# Editing a minibinder against glycine cleavage system H protein

The target is the glycine cleavage system H protein from the Terrabacteria group.

Target sequence: MTGVAAPPRQGPRRPLARNREGGRELAEEHYPEDLKYHPEHDWARVEDGTATFGITWYAQDSLGEVVFFDAPEVGAQVRKDEPYAEVESVKAVSDVFAPLSGEVIAVNEELADKPELINEDPYGRGWLVRVRLSDPSEIDELLDAAAYRDLLQSSE

Starting binder sequence: MRRLREFAERIREEVENEEVYRQLEEFERKAERYPEDVVEEVIEKYGSLGDNIIRYLERNGDYDDELAENLFRRPFRRLERKIEREARRR

Folding the sequences together gives this model.
Amino acid sequence: MTGVAAPPRQGPRRPLARNREGGRELAEEHYPEDLKYHPEHDWARVEDGTATFGITWYAQDSLGEVVFFDAPEVGAQVRKDEPYAEVESVKAVSDVFAPLSGEVIAVNEELADKPELINEDPYGRGWLVRVRLSDPSEIDELLDAAAYRDLLQSSE
Amino acid sequence: MRRLREFAERIREEVENEEVYRQLEEFERKAERYPEDVVEEVIEKYGSLGDNIIRYLERNGDYDDELAENLFRRPFRRLERKIEREARRR
Repeated sequence: MTGVAAPPRQGPRRPLARNREGGRELAEEHYPEDLKYHPEHDWARVEDGTATFGITWYAQDSLGEVVFFDAPEVGAQVRKDEPYAEVESVKAVSDVFAPLSGEVIAVNEELADKPELINEDPYGRGWLVRVRLSDPSEIDELLDAAAYRDLLQSSE
Repeated sequence: MRRLREFAERIREEVENEEVYRQLEEFERKAERYPEDVVEEVIEKYGSLGDNIIRYLERNGDYDDELAENLFRRPFRRLERKIEREARRR
């Protein structure tokens, strides 16, 4: 009957009123309040001396559909503000920057076969790596959600 | 080179595009100049990027020659670089 070809979000469940607003997808539900954010559009979820990294909703929307995540190895050292991985989309290849310094302790192995999880669930199943932090003071340099949303509006 | 052949066969089977076949043949020719163990390790580790492109094309349903050509150019080049880099480490 109705196929899977209903991506336009038809139906009574109103899409977020801002889903199709040109250039302004800054709704609060796209930027969880419990995360820290980097100006290069990376997020960190900090838990007890470790952090999980990913890219923000803005980053994945800008990239388009992701087809490959070129992950670091477990054990690799990453440094805040430096690239540690690459994401390839149908449109481009982009560096992924580390929001915090540390040692990679886990990589999301689902992304080898399902890299589109980065688009579909950037804050959940689309996580990239987990890191044991080497300098927790760096957390204070990251943006909260409100500051990140302000950055997006001021930089376009 | 079993994994290289399986990688190539999957693309030929799922992608009906002569330019992609030409790019793939070129990649295969370049890869075969390297030690078998290096090539097989790289394909094992990174070959899924080909399958991901195939799934993208299947999901969109609109199979455009130009799109397919562009989407496979980067993966073949990326794999070639990884083979070269791995060969130097050995």

All structures and effects described here are computed predictions, not measurements, and real binding may differ.

## Variant 1: leucine 49 to tyrosine

Binder Leu49, in helix 3, rests against target Phe68. The tyrosine variant is predicted to bind the target better. Tyr49 keeps that contact and also reaches target Glu88, packing against it and forming a hydrogen bond. A ring tipped with a hydroxyl probably suits this spot, where aromatic and acidic side chains lie together. The variant becomes the parent sequence, on which further edits are made.

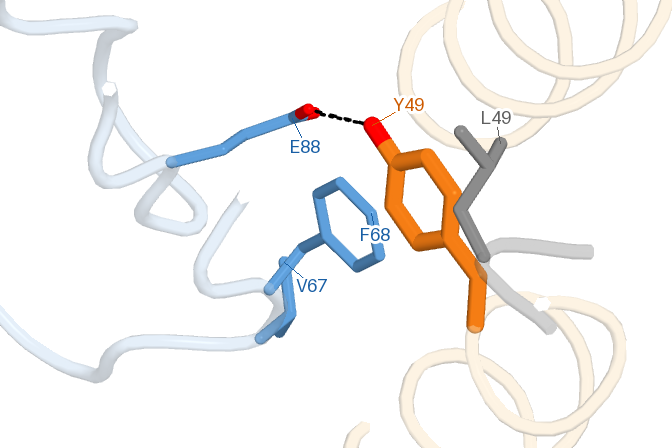
Leucine 49 to tyrosine, with the old side chain in gray, the new one in orange, and target Val67, Phe68 and Glu88 in blue. Throughout, dashed lines are the polar contacts of just the one model drawn; the text counts only contacts that most of the models share.

## Variant 2: glutamate 58 to leucine

Binder Glu58, in helix 3, makes no lasting contact with the target. Taken on its own, the edit to leucine appears to strongly disfavor predicted binding. The variant cannot be placed reliably on the target, so contacts offer no explanation. The parent sequence keeps Glu58.

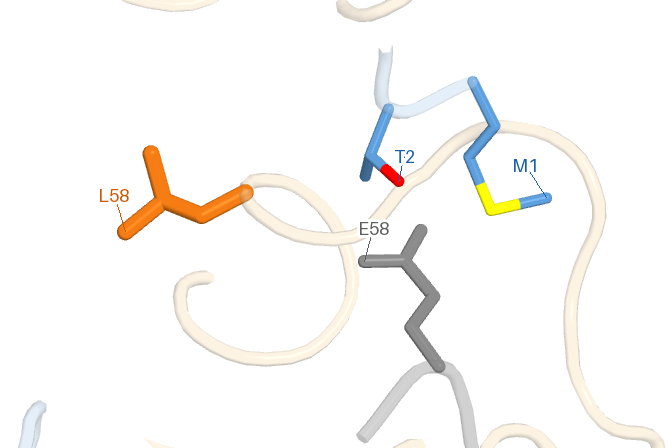
Glutamate 58 to leucine, with the variant superimposed on the parent's pose and target Met1 and Thr2 drawn.

## Variant 3: lysine 82 to arginine

Binder Lys82, in helix 4, forms a salt bridge with target Asp70. The arginine variant shows poorer predicted binding and is set aside. Arg82 still pairs with Asp70, so charge alone does not account for the difference. Lysine's compact amino group may fit here better than a broad guanidinium group.

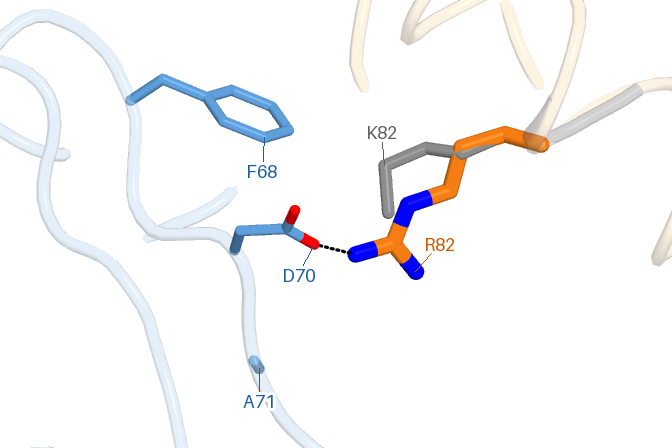
Lysine 82 to arginine beside target Phe68, Asp70 and Ala71, with the parent superimposed on the new pose.

## Variant 4: positions 9, 14 and 46

The binder edits are glutamate 9 to arginine and glutamate 14 to arginine in helix 1, and tyrosine 46 to glycine in helix 3. Neither glutamate engages the target, while Tyr46 grazes target Phe68. When these edits enter the parent sequence, predicted binding is greatly weakened, and they are dropped. No dependable bound arrangement emerges. Glycine may destabilize helix 3, but the charge reversals could also be responsible.

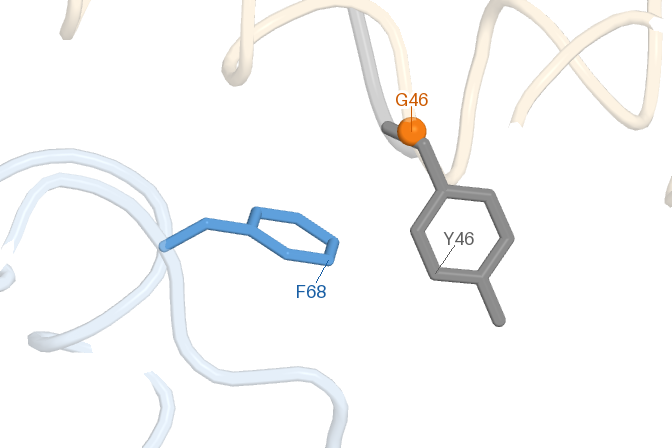
Tyrosine 46 to glycine beside target Phe68.

## Variant 5: tyrosine 56 to glutamate

Binder Tyr56, in helix 3, lies against target Glu65 and Val90. The glutamate variant is predicted to bind far worse, and its position on the target is uncertain. The likely cost is twofold: Val90 loses its aromatic partner, and a negative charge arrives beside Glu65. Tyr56 stays.

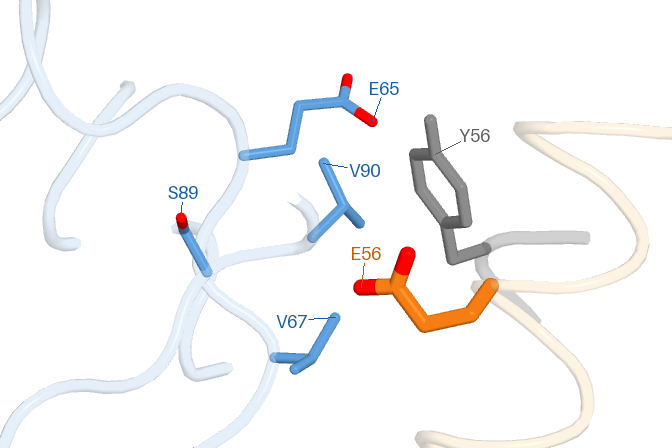
Tyrosine 56 to glutamate, overlaid on the parent's pose, with target Glu65, Val67, Ser89 and Val90.

## Variant 6: positions 14, 56 and 82

This variant combines glutamate 14 to threonine, tyrosine 56 to glutamine and lysine 82 to alanine. Binder Glu14 has no regular target partner, Tyr56 touches target Glu65 and Val90, and Lys82 pairs with target Asp70. Taken together, the edits appear to strongly disfavor modelled binding, and none is kept. No convincing complex is found. Removing both an aromatic contact and a salt bridge is a plausible cause, though the effects cannot be separated.

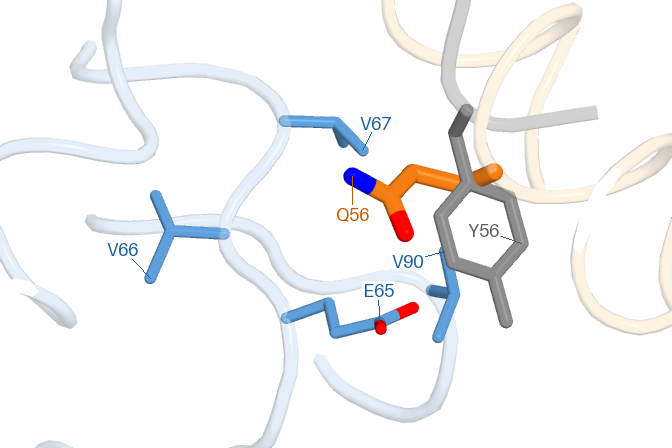
Tyrosine 56 to glutamine near target Glu65, Val66, Val67 and Val90.

## Variant 7: lysine 82 to histidine

Here histidine replaces binder Lys82, the helix 4 partner of target Asp70. The variant shows poorer computed binding. His82 makes a hydrogen bond to Asp70 in place of the salt bridge. Histidine is shorter and mostly uncharged, and since arginine also falls short, the site seems to prefer lysine's combination of charge, reach and shape. Lys82 is retained.

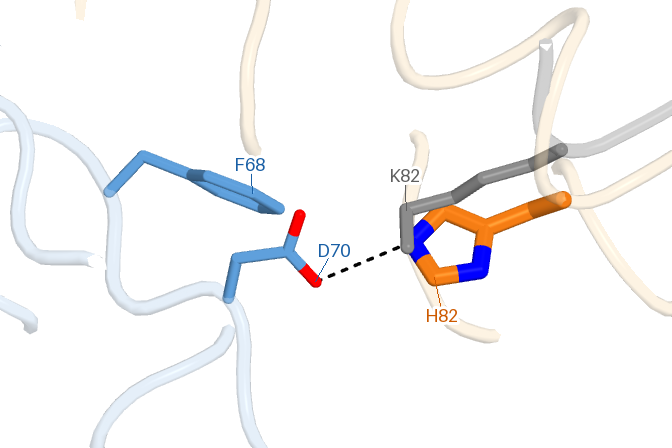
Lysine 82 to histidine with target Phe68 and Asp70.

## Variant 8: positions 14, 53 and 78

The edits are glutamate 14 to arginine, isoleucine 53 to phenylalanine and arginine 78 to lysine. Binder Glu14 does not engage the target, and Ile53, in helix 3, touches target Val67. Arg78, in helix 4, lies against target Phe68 and forms salt bridges with Asp70, Glu86 and Glu88. When the edits are introduced, predicted binding is weakened, so the parent sequence stands.

Phe53 still touches Val67, and Lys78 keeps the salt bridges but loses the Phe68 contact. Arginine's flat guanidinium group may serve better beside an aromatic ring, although this variant does not isolate that edit.

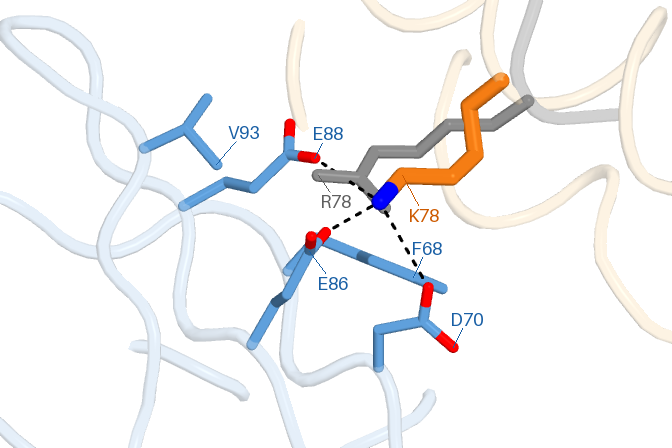
Arginine 78 to lysine among target Phe68, Asp70, Glu86, Glu88 and Val93.

## Variant 9: positions 16, 21 and 85

The binder receives glutamate 16 to aspartate in a loop, tyrosine 21 to leucine in helix 2, and arginine 85 to glutamate in helix 4. None of the old residues touches the target consistently. The variant is predicted to bind better and becomes the parent sequence.

The new residues also stay out of contact. However, binder Tyr49 now packs against target Val67, and binder Arg74 gains a hydrogen bond to the backbone of target Val90. The edits may adjust how the helices sit, but no single one can be credited.

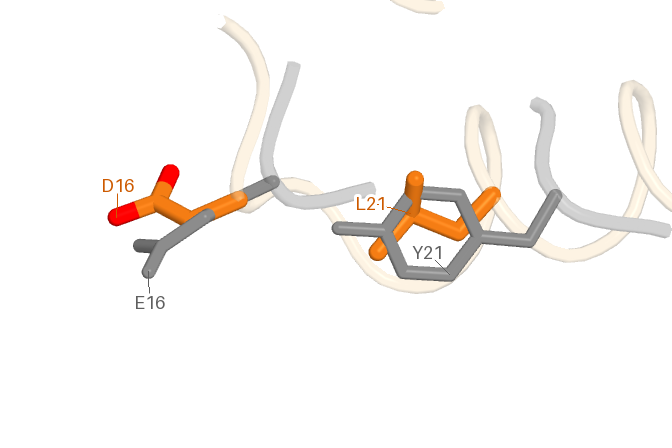
Glutamate 16 to aspartate and tyrosine 21 to leucine, with no target residue near enough to draw.

## Variant 10: tyrosine 63 to valine

Binder Tyr63 occupies a loop and has no stable target contact. Taken on its own, the edit to valine appears to disfavor predicted binding, and it is discarded. Val63 has no target partner either, but the newly gained contacts of binder Tyr49 with target Val67 and binder Arg74 with target Val90 disappear. The loop may help align helices 3 and 4.

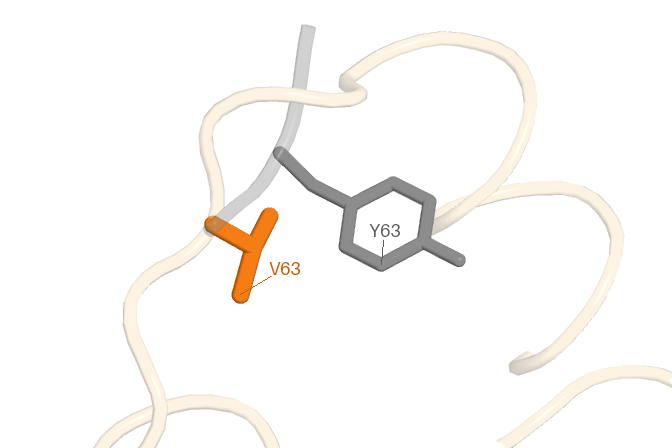
Tyrosine 63 to valine, with no target residue in drawing range.

## Variant 11: tyrosine 56 to phenylalanine

This edit removes the hydroxyl from binder Tyr56, which rests on target Glu65 and Val90. The variant shows poorer predicted binding and is not carried forward. Phe56 keeps both contacts, yet binder Tyr49 loses target Val67, and binder Arg74 loses its bond to the Val90 backbone. A ring alone seems insufficient. The hydroxyl may suit the polar surroundings of Glu65, though no hydrogen bond from it to the target is seen.

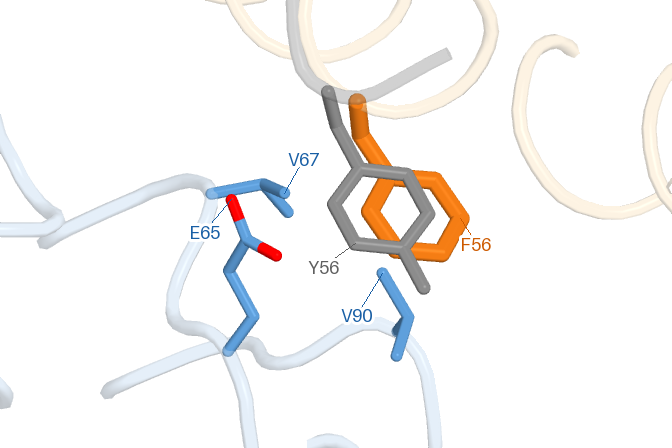
Tyrosine 56 to phenylalanine with target Glu65, Val67 and Val90.

## Variant 12: leucine 67 to valine

Binder Leu67, in helix 4, makes no persistent target contact. When valine is introduced there, computed binding is greatly weakened, and leucine is kept. The valine also stays clear of the target, and only the bond from binder Arg74 to the backbone of target Val90 is lost, which hardly explains so large an effect. A shorter, beta-branched residue may support the helix or its packing less well.

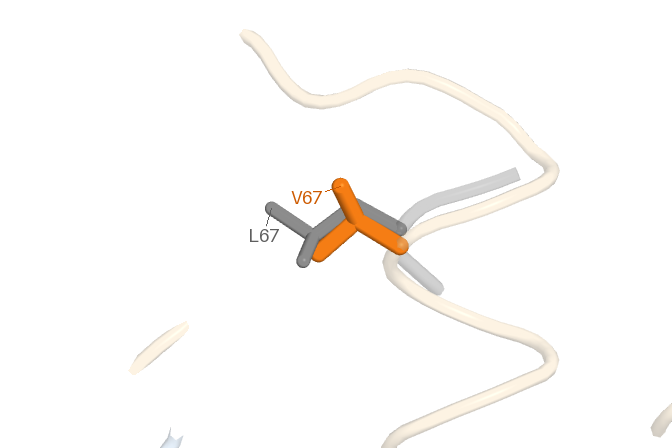
Binder leucine 67 to valine, with no target residue close enough to show.

## Variant 13: glutamate 41 to arginine

Binder Glu41, in helix 3, has no regular partner on the target. The arginine variant is expected to bind worse, leaving the parent sequence unchanged. Arg41 finds no partner either. Elsewhere, binder Arg74 gains packing against target Val93 and binder Arg89 pairs with target Glu73, while binder Tyr49 loses target Val67 and Arg74 loses its bond to target Val90. The charge reversal may shift the binder, and the new contacts apparently do not compensate.

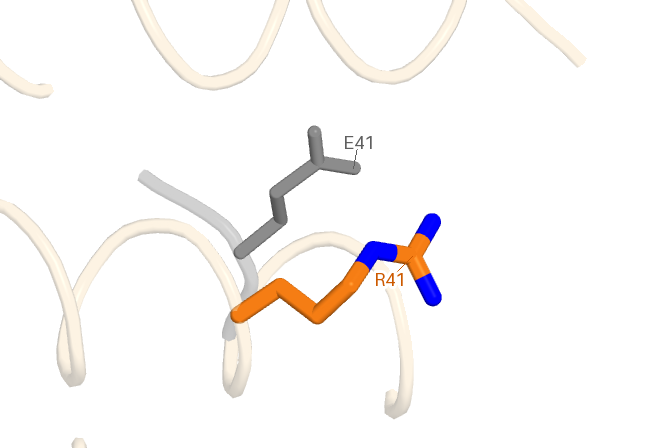
Glutamate 41 to arginine, with no target residue near enough to appear.

## Variant 14: positions 49, 52 and 59

Helix 3 receives tyrosine 49 to leucine, asparagine 52 to aspartate and arginine 59 to lysine. Binder Tyr49 touches target Val67, Phe68 and Glu88, hydrogen bonding to the last. Asn52 bonds to the backbone of target Val67 and Ala112 and packs against Val67 and Pro115. Arg59 forms a salt bridge with target Glu65.

Taken as a set, the edits appear to strongly disfavor predicted binding, and they are rejected. The binder has no well-defined placement. Leucine undoes an earlier gain, and aspartate lacks the amide that donates hydrogen bonds to backbone carbonyls. Either could contribute, as could the lysine.

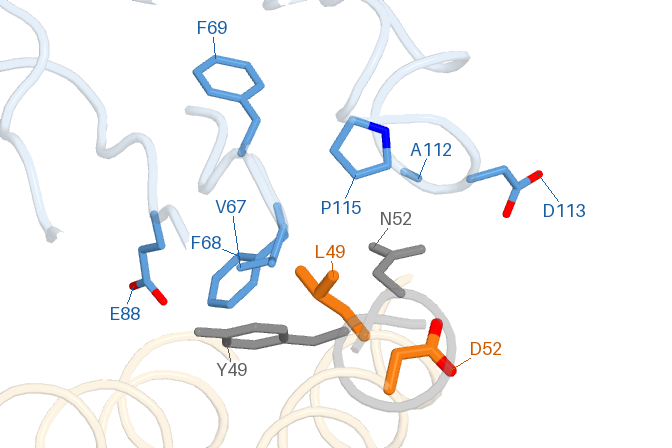
Tyrosine 49 to leucine and asparagine 52 to aspartate, with target residues including Val67, Phe68, Glu88, Ala112 and Pro115.

## Variant 15: positions 55, 56 and 74

The edits are arginine 55 to tyrosine and tyrosine 56 to threonine in helix 3, and arginine 74 to phenylalanine in helix 4. Binder Arg55 hydrogen bonds to the target backbone at Asp113, Arg74 does so at Ser89 and Val90, and Tyr56 meets target Glu65 and Val90. The variant shows much poorer predicted binding and is dropped. Its bound structure is unresolved. Losing hydrogen bond donors and positive charge against an acidic surface probably matters, as may the missing ring at position 56.

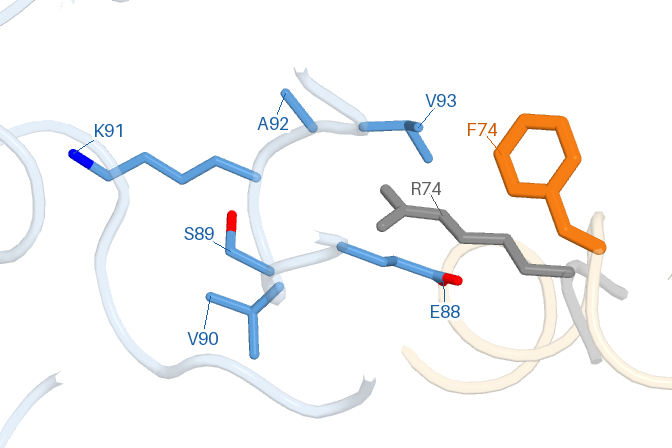
Arginine 74 to phenylalanine beside the target stretch from Glu88 to Val93.

## Variant 16: positions 23, 56 and 61

This variant carries glutamine 23 to methionine in helix 2, tyrosine 56 to phenylalanine in helix 3, and glycine 61 to proline in a loop. Of these binder residues, only Tyr56 holds the target, at Glu65 and Val90. With the edits in the parent sequence, modelled binding is weakened, and they are not retained.

Phe56 keeps those contacts. Binder Tyr46 and Ile53 lose target Phe68 and Val67, respectively, and binder Arg74 trades its bond to target Val90 for packing against Val93. Phe56 is already unfavorable alone, so the roles of the other edits are unclear.

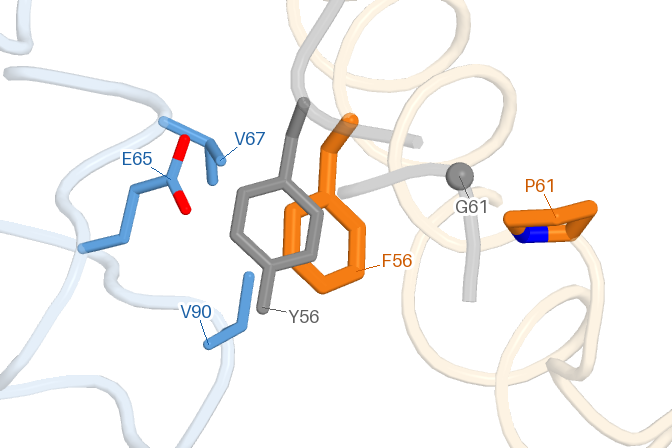
Tyrosine 56 to phenylalanine and glycine 61 to proline, with target Glu65, Val67 and Val90.

## Variant 17: proline 75 to methionine

Binder Pro75 follows Arg74 in helix 4 and has no sustained target contact. The methionine variant is predicted to bind far better, and the edit is kept. Met75 does not engage the target itself. Binder Arg55 gains a salt bridge with target Glu116, while binder Tyr49 and Ile53 lose their packing against target Val67. Proline lacks the backbone NH used in helical hydrogen bonding, so replacing it may steady the helix that presents Arg74, Arg78 and Lys82.

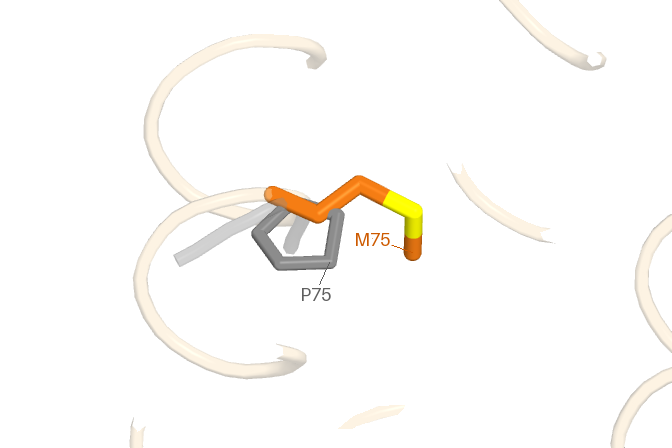
Proline 75 to methionine, with no target residue close enough to draw.

## What this target wants from a binder

Variant 17 is the best design overall, with a confidently modelled interface and far better predicted binding than the start. It carries leucine 49 to tyrosine, glutamate 16 to aspartate, tyrosine 21 to leucine, arginine 85 to glutamate and proline 75 to methionine.

Final binder sequence: MRRLREFAERIREEVDNEEVLRQLEEFERKAERYPEDVVEEVIEKYGSYGDNIIRYLERNGDYDDELAENLFRRMFRRLERKIEEEARRR

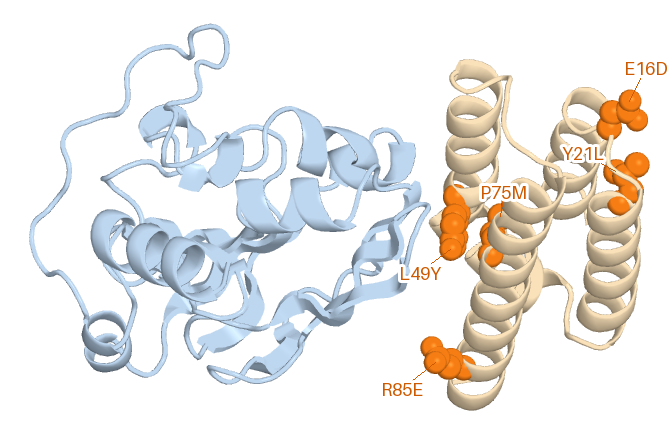
The final complex, with the target in pale blue, the binder in pale orange, and side chains that differ from the start as orange spheres.

The predictions favor a binder whose helices 3 and 4 cover the target's hydrophobic side chains and meet its acidic ones with positive charge. Tyrosine is preferred to leucine at binder position 49, against target Phe68 and Glu88, and to phenylalanine or glutamate at position 56, against target Glu65 and Val90. Lysine is the best residue tried at position 82, opposite target Asp70.

Other preferences are less certain, resting on modelled contacts or combined edits. Binder Arg78 spans target Phe68, Asp70, Glu86 and Glu88. Binder Lys45, Arg55, Arg59 and Arg74 pair with target Glu73, Glu116, Glu65 and Glu88, respectively. Ser48, Asn52, Arg55 and Arg74 supply hydrogen bonds to the target backbone, while Tyr46 and Leu71 cover target Phe68 and Val90.

Binder positions without direct contacts matter too. The predictions favor methionine over proline at 75, and keeping Glu41, Glu58, Tyr63 and Leu67. They disfavor an acidic residue facing target Glu65, and they caution against assuming that a chemically similar replacement is harmless, even when its own contacts survive.